The target was a YdhG-like domain-containing protein.

Target sequence: MNNANVLMVDEKYQSYPEGIRDKLLSLRRLVIDVSKKIDLPAQVQETLNANEPSFVVDGGSPIRIDWKSQTPNQYAMYFQCKTKLVDTFKELYDDTFRFDDDKGIVFTVDDDIATRELAHCISLSLRYHQIKHLPLLGV

Starting minibinder sequence: MTKYDKFLDRFIVYGEKPSKMTEEELEFFEAFRKFFRKNRKKYPGGLKATYEAFVKEYEKENQ

All structures and outcomes were computed rather than measured, with each effect judged by comparing predicted interfaces.

## Design 1: position 47

Changing binder leucine 47 to lysine made the design rank far worse than the starting sequence, which remained the baseline. Leu47, in helix 3, had rested against target Tyr93. The lysine variant could not be placed reliably on the target, so its contacts were uncertain, but a charged group probably suited this aromatic surface poorly.

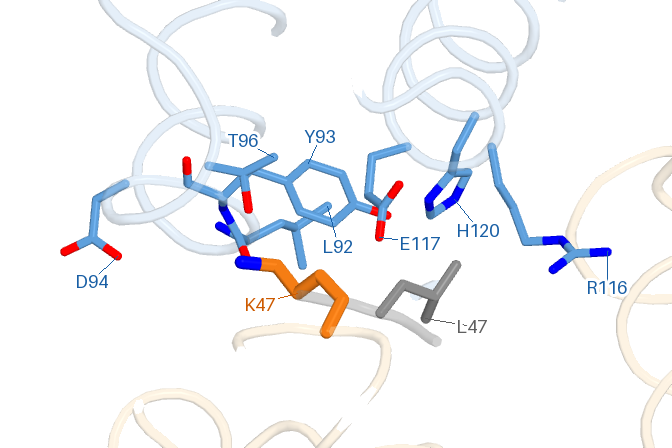
Leucine 47 to lysine, overlaid on the earlier pose, with the old side chain in gray, the new in orange and target residues, including Leu92, Tyr93 and His120, in blue. Each close-up shows one of several predicted models, with close polar atoms joined by dashes; a bond that most other predictions lack is treated as absent in the text.

## Design 2: position 33

The substitution of arginine 33 to glutamine left predicted affinity essentially unchanged. In binder helix 2, Arg33 had only grazed target Gly138 and Val139, whereas glutamine hydrogen-bonded to the Gly138 backbone. Binder Phe36 and Arg40 gained packing on target Leu136, while binder Val13 lost it on target Arg116 and Ala119. These shifts may have cancelled out, and the baseline was kept.

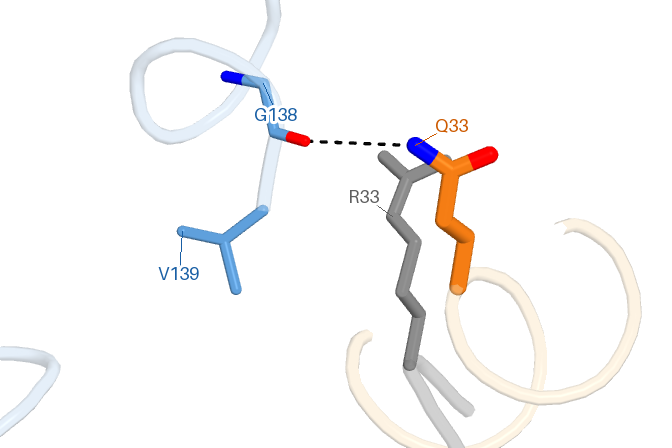
Arginine 33 to glutamine, beside target Gly138 and Val139.

## Design 3: positions 13, 33 and 37

This design combined valine 13 to isoleucine, arginine 33 to glutamine and arginine 37 to histidine, and it was predicted to bind better. In helix 1, Ile13 kept valine's packing on target His120, though not on Arg116 or Ala119, and its backbone hydrogen-bonded to target Arg127 as well as Ser123. In helix 2, Gln33 again bonded to the target Gly138 backbone. His37 preserved arginine's hydrogen bond to the target Val139 backbone and also lay against Pro135 and Leu136, with binder Phe36 and Arg40 joining it on Leu136.

Gln33 alone had been neutral, which pointed to the other substitutions or the combination without isolating a cause. All three entered the baseline.

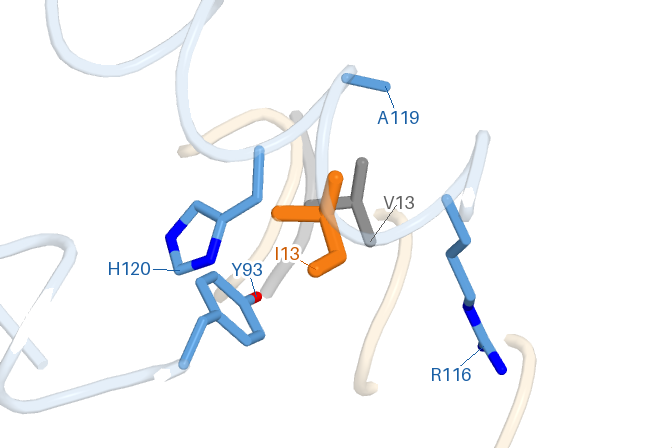
Valine 13 to isoleucine, with target Tyr93, Arg116, Ala119 and His120.

## Design 4: position 47

Computed binding went down on changing leucine 47 to isoleucine. Both side chains packed against target Tyr93, but isoleucine lacked the backbone-to-backbone hydrogen bond that Leu47 made with target Leu92 in the baseline. Branching next to the main chain may have hindered that close approach, suggesting that shape mattered here along with hydrophobicity. Leucine was retained.

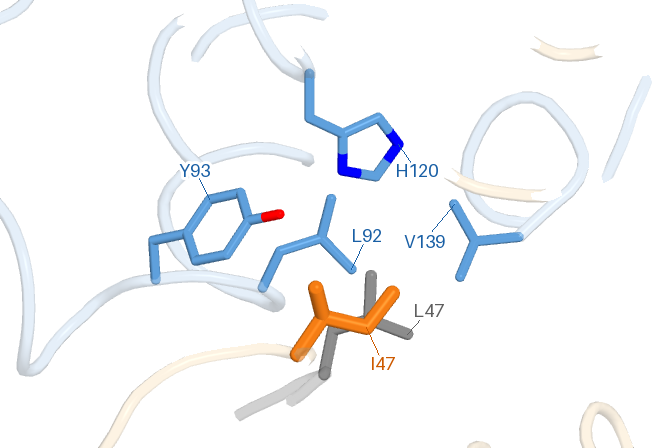
Leucine 47 to isoleucine, among target Leu92, Tyr93, His120 and Val139.

## Design 5: position 46

With glycine 46 changed to tyrosine, the design ranked worse and was set aside. Gly46, in the binder loop before helix 3, had made only glancing contact with target Leu92, and the much larger tyrosine merely brushed Leu92 and Asp95. These contacts did not explain the loss, although the loop may have needed glycine's small size or conformational freedom.

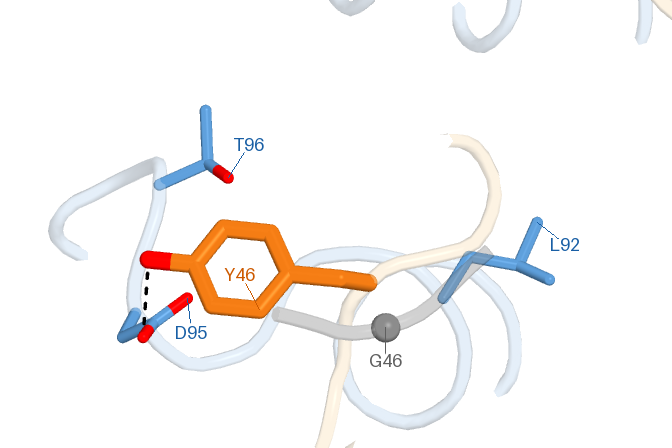
Glycine 46 to tyrosine, near target Leu92, Asp95 and Thr96.

## Design 6: position 5

Predicted affinity rose with the substitution of aspartate 5 to glutamate. Asp5, in binder helix 1, had scarcely reached target Arg116, while glutamate lay against it and formed a salt bridge. The extra methylene group plausibly brought the same negative charge within range. Binder Met1 and Asp9 also gained packing on Arg116, and binder Ile12 on target His120. Binder Lys48 no longer sat close to the like charge of Arg116, though the Ile13 backbone lost its bond to target Ser123. Glu5 was carried forward.

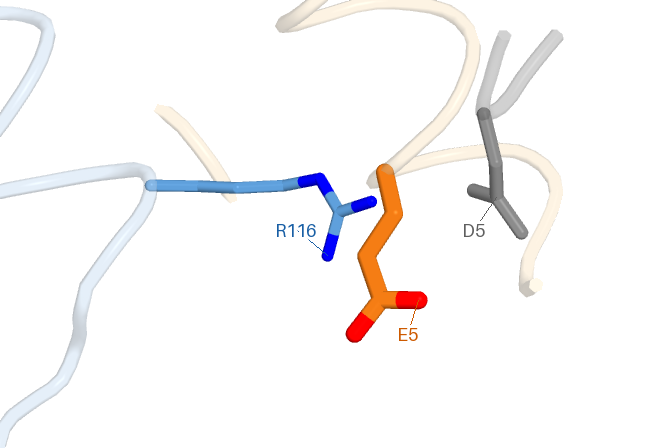
Aspartate 5 to glutamate beside target Arg116, with the old binder overlaid on the new pose.

## Design 7: positions 9, 33 and 45

Together, aspartate 9 to glutamate, glutamine 33 to arginine and glycine 45 to aspartate sent computed binding sharply down. Binder Glu9 lost the packing and salt bridge that Asp9 had made with target Arg116. Arg33 hydrogen-bonded to the target Val139 backbone, replacing glutamine's bond to Gly138 and packing on Val139. In the loop, Asp45 found no lasting partner where glycine had skimmed target Leu92 and Asp95, and binder Leu47 lost packing on Leu92. The cost could not be assigned to any one substitution, and none was kept.

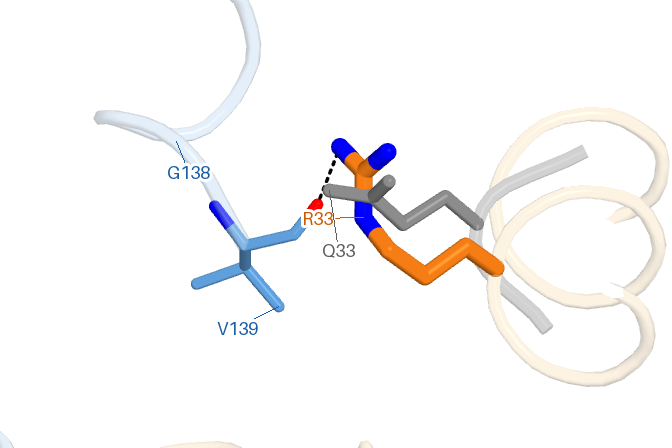
Glutamine 33 to arginine, with target Gly138 and Val139.

## Design 8: positions 5, 41 and 46

A design carrying glutamate 5 to tryptophan, lysine 41 to histidine and glycine 46 to tryptophan ranked far worse. Uncharged Trp5 gave up the salt bridge and packing with target Arg116, binder Met1 and Asp9 lost their packing there too, and binder Ile12 came off target His120. His41 just reached target Glu91, where lysine had held no stable contact.

Trp46 settled against target Leu92, Tyr93 and His120, far more contact than glycine had made, and the binder Ile13 backbone regained its bonds to target Ser123 and Arg127. The losses along helix 1, strain in the loop or both may have outweighed these gains. The baseline stood.

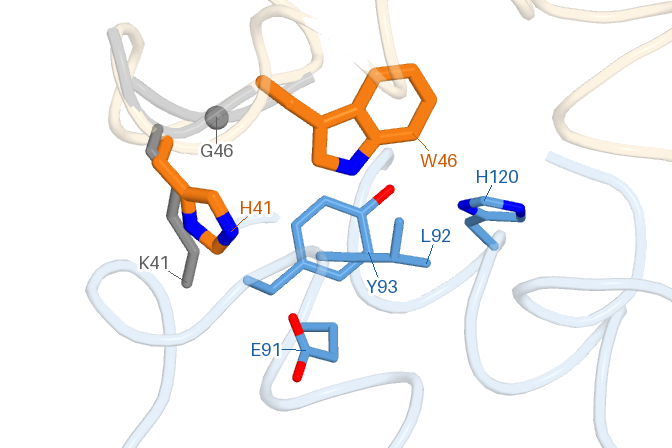
Glycine 46 to tryptophan and lysine 41 to histidine near target Glu91, Leu92, Tyr93 and His120, with the old binder overlaid on the new pose.

## Design 9: position 40

The binder was predicted to bind worse after the substitution of arginine 40 to lysine. This loop residue still leaned on target Leu136, but its salt bridge to target Glu91 disappeared. Lysine has the same charge, so arginine's longer reach and broader hydrogen-bonding group were the likely difference. A restored bond from the binder Ile13 backbone to target Ser123 did not compensate, and Arg40 stayed.

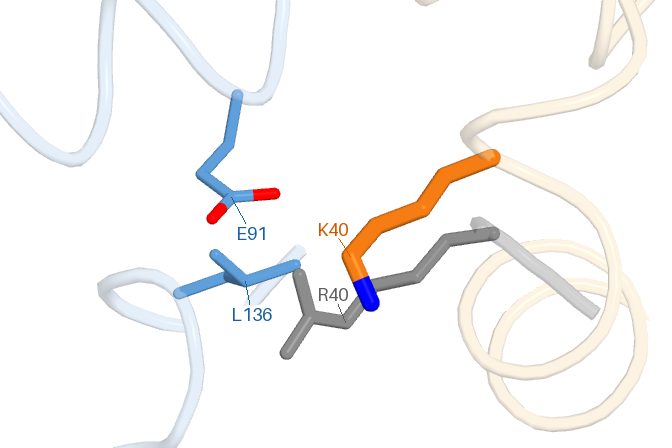
Arginine 40 to lysine, with target Glu91 and Leu136.

## Design 10: position 14

Changing tyrosine 14 to glutamate made predicted affinity fall steeply. Tyr14, in binder helix 1, had lain against target Lys37 and Ile38, whereas glutamate hardly met either and formed no salt bridge with the lysine. Packing also lapsed between binder Asp9 and target Arg116, and between binder Leu47 and target Leu92. The patch appeared to favor a broad nonpolar surface over a complementary charge, and tyrosine was retained.

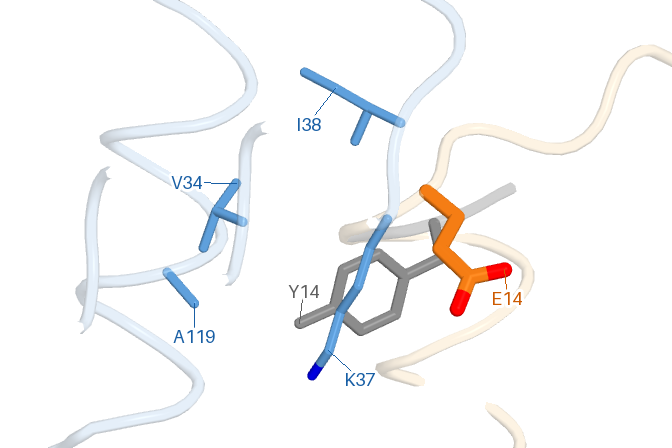
Tyrosine 14 to glutamate, near target Val34, Lys37, Ile38 and Ala119.

## Design 11: position 36

Phenylalanine 36 to tyrosine ranked about level with the baseline and was not adopted. Either ring, projecting from binder helix 2, nestled against target Leu92, Leu136 and Val139, although binder Gln33 lost its packing on Val139 in the variant. The shared aromatic ring seemed to do the work on this hydrophobic patch, with the hydroxyl simply tolerated.

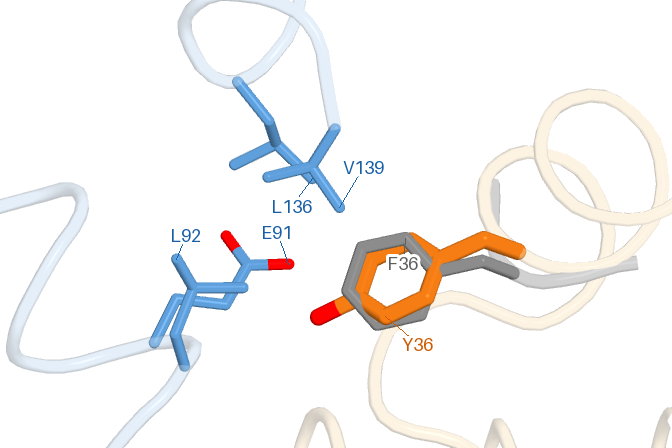
Phenylalanine 36 to tyrosine, among target Glu91, Leu92, Leu136 and Val139.

## Design 12: position 48

Computed binding went up when lysine 48 was changed to threonine. Lys48, in binder helix 3, had no consistent partner, while threonine both hydrogen-bonded to target Glu117 and packed against it. A short hydroxyl-bearing side chain apparently fitted there better than a long, flexible cation. The backbones of binder Ile12 and Ile13 gained bonds to target His120 and Ser123, respectively, and binder Lys41 came to rest on target Glu91.

The improvement came even though binder Met1 and Glu5 lost their hold on target Arg116, including the Glu5 salt bridge. Thr48 joined the baseline.

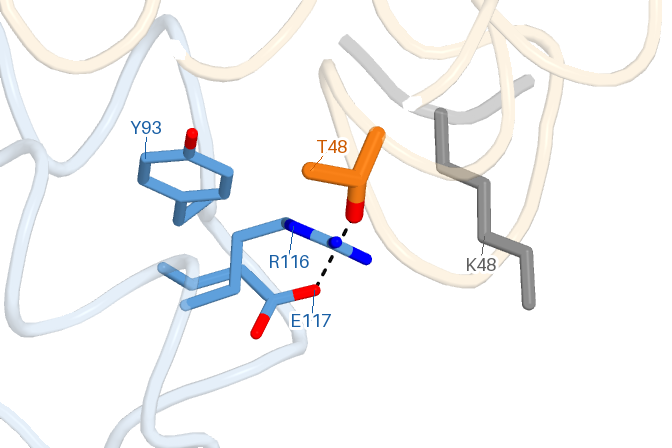
Lysine 48 to threonine, with target Tyr93, Arg116 and Glu117.

## Design 13: position 13

The substitution of isoleucine 13 to phenylalanine ranked worse. The ring kept isoleucine's packing on target Arg116 and His120 but not Ala119, which binder Tyr14 picked up, and the backbone at position 13 bonded to target Arg127 in addition to Ser123. Elsewhere, binder Leu8 lost packing on target Arg116, as did binder Thr48 on target Glu117. The bulkier residue may have shifted how the helices sat, and Ile13 was kept.

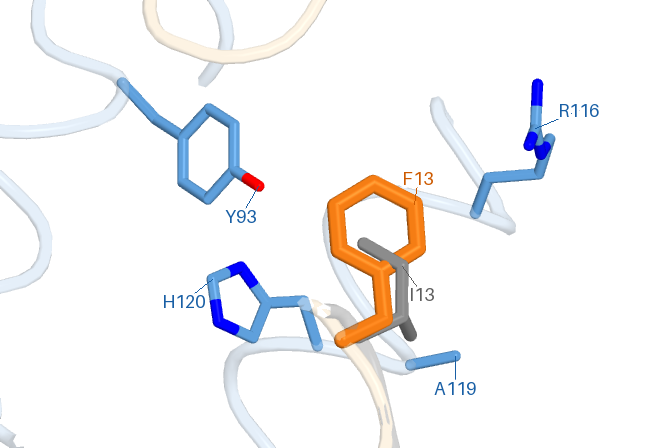
Isoleucine 13 to phenylalanine, near target Tyr93, Arg116, Ala119 and His120.

## Design 14: position 1

Predicted affinity held steady on changing methionine 1 to leucine. At the binder's N-terminus, both residues only skimmed target Arg116, so exchanging one nonpolar side chain for another probably had little to act on. The baseline kept Met1.

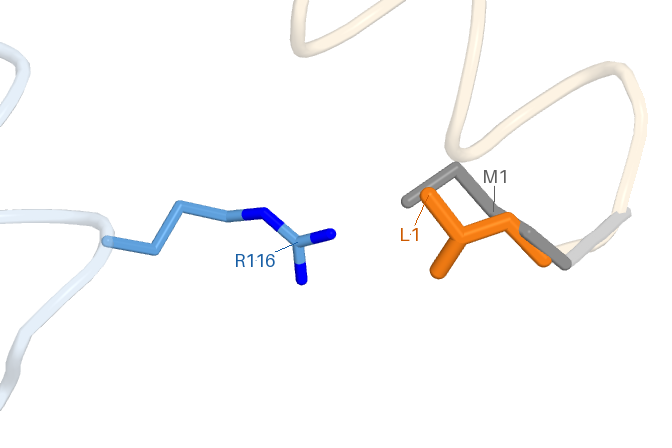
Methionine 1 to leucine, beside target Arg116.

## Design 15: position 12

Isoleucine 12 to threonine made no appreciable difference to computed binding. Ile12, in binder helix 1, had bonded through its backbone to target His120. Threonine instead packed against His120, hydrogen-bonded to target Arg116 and made a backbone bond to target Arg127. Its neighbors may have paid for those gains, since binder Ile13 lost packing on Arg116 and binder Tyr14 on target Val34 and Ile38. The substitution was not carried forward.

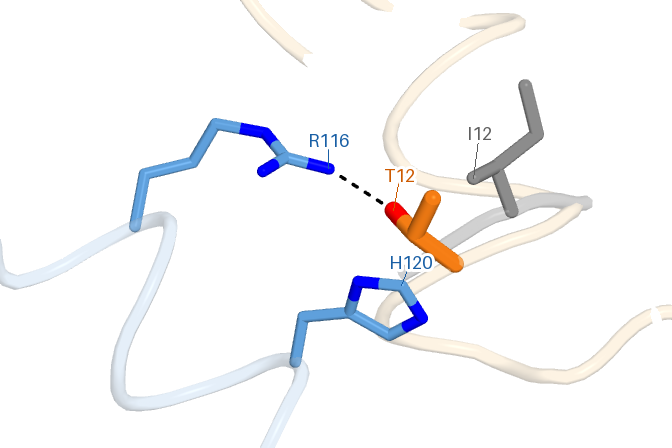
Isoleucine 12 to threonine, with target Arg116 and His120.

## Design 16: positions 33, 36 and 41

With glutamine 33 to leucine, phenylalanine 36 to lysine and lysine 41 to glutamate, the design was predicted to bind worse. Leu33 lost glutamine's contacts with target Gly138 and Val139. Lys36 bonded to the Val139 backbone but gave up the ring's packing on target Leu92 and Val139, and binder His37 lost its hold on target Leu136 and Val139. Glu41 replaced a salt bridge to target Glu91 with a faint contact between like charges. Each was a plausible liability, but none was tested alone, and the baseline was unchanged.

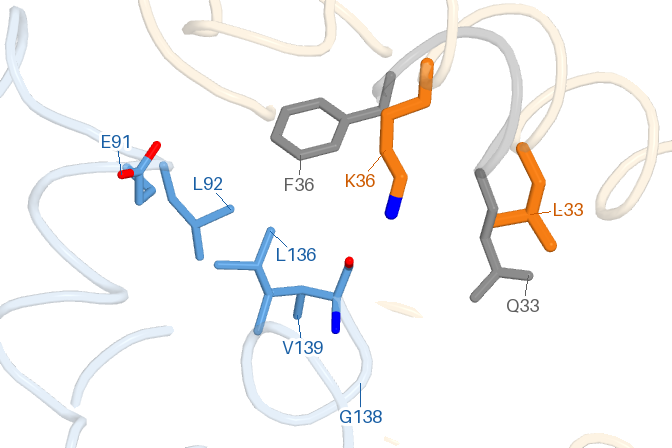
Phenylalanine 36 to lysine and glutamine 33 to leucine, with target Glu91, Leu92, Leu136, Gly138 and Val139.

## Design 17: position 46

Predicted affinity fell with glycine 46 to methionine. Glycine had lightly touched the target around Leu92 and Asp95, whereas Met46 formed a main-chain hydrogen bond with the Leu92 backbone, and binder Leu47 gained packing on Leu92. However, binder Gly45 changed how it bonded to target Asp95, and binder Lys41 lost its packing and salt bridge with target Glu91. A side chain here may have distorted the loop, a reading that also fitted the tyrosine and tryptophan designs. Gly46 remained.

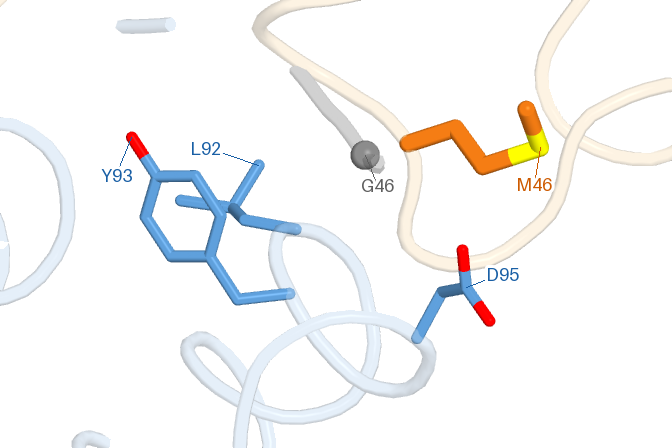
Glycine 46 to methionine, near target Leu92, Tyr93 and Asp95.

## Design 18: position 14

Changing tyrosine 14 to glutamine gave a design that ranked worse. Glutamine still lay against target Lys37 and Ile38 and added a backbone bond to target Arg127, but it lacked tyrosine's packing on target Val34 and hydrogen bond to Lys37. Binder Gln33 also lost its bond to target Gly138, and binder Lys41 its packing on target Glu91. As with glutamate, a slimmer polar side chain seemed unable to replace the ring, and Tyr14 stayed.

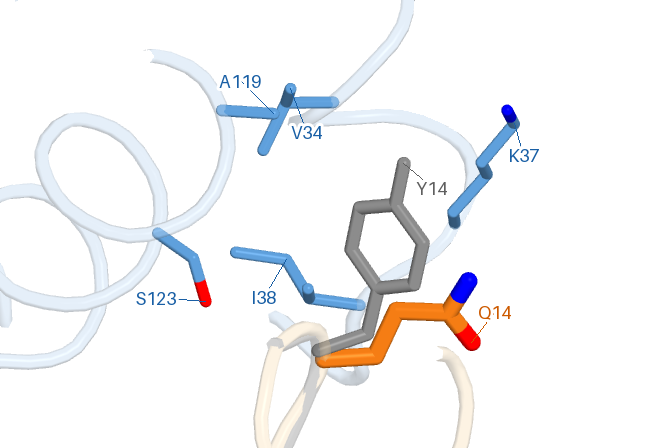
Tyrosine 14 to glutamine, with target Val34, Lys37, Ile38, Ala119 and Ser123.

## Design 19: position 9

After the substitution of aspartate 9 to tyrosine, the binder was predicted to bind about as well as before. Tyrosine lay against target Arg116 in place of aspartate's salt bridge, and binder Glu52 took up a salt bridge with that arginine, possibly offsetting the loss. Binder Thr48 gained packing on target Tyr93, while binder Lys41 lost its salt bridge to target Glu91. Asp9 was retained.

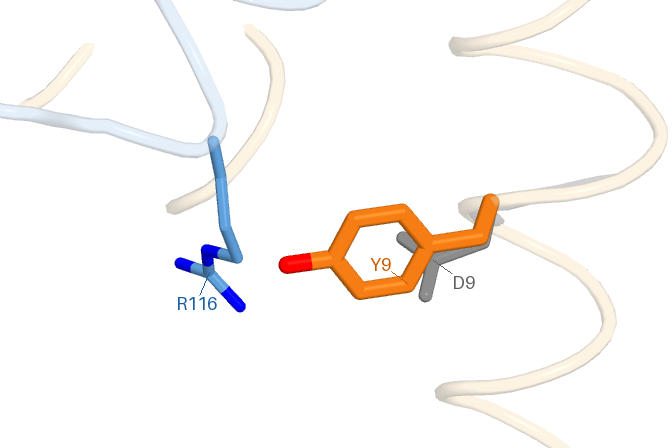
Aspartate 9 to tyrosine, beside target Arg116.

## The resulting binder

Design 12 was the best overall, ranking far better than the start with a confidently predicted interface. It carried aspartate 5 to glutamate, valine 13 to isoleucine, arginine 33 to glutamine, arginine 37 to histidine and lysine 48 to threonine.

Final sequence: MTKYEKFLDRFIIYGEKPSKMTEEELEFFEAFQKFFHKNRKKYPGGLTATYEAFVKEYEKENQ

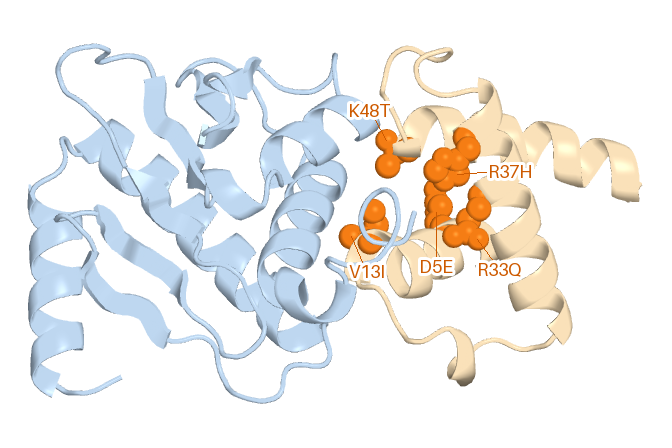
The whole final complex, with the target in pale blue, the binder in pale orange and side chains that differ from the start as orange spheres.

## What the predictions favored

The predictions favored well-fitted nonpolar contacts from each binder helix. In helix 1, Tyr14 covered target Val34, Lys37 and Ile38, and the mid-sized Ile13 sat against target Arg116, Ala119 and His120. In helix 2, either phenylalanine or tyrosine at position 36 suited target Leu92 and Val139, while Gln33 and His37 hydrogen-bonded to the target backbone at Gly138 and Val139, though neither was shown to help alone. In helix 3, target Tyr93 was best served by leucine at position 47.

Among polar residues, reach appeared to matter as well as charge. Threonine was preferred to lysine at binder position 48, opposite target Glu117. Glutamate outranked aspartate at position 5 and arginine outranked lysine at position 40, although their respective salt bridges to target Arg116 and Glu91 did not persist in the final model, where binder Asp9 and Lys41 paired with those residues. Binder positions 1, 9 and 12 each tolerated a substitution without gain.

The predictions argued against lysine or isoleucine at binder position 47, slimmer polar or acidic residues at 14, a bulky ring at 13 and large side chains in place of Gly46. New local contacts often came with losses elsewhere, so the favored binder kept its nonpolar anchors and glycine loop intact and added polar contacts around them.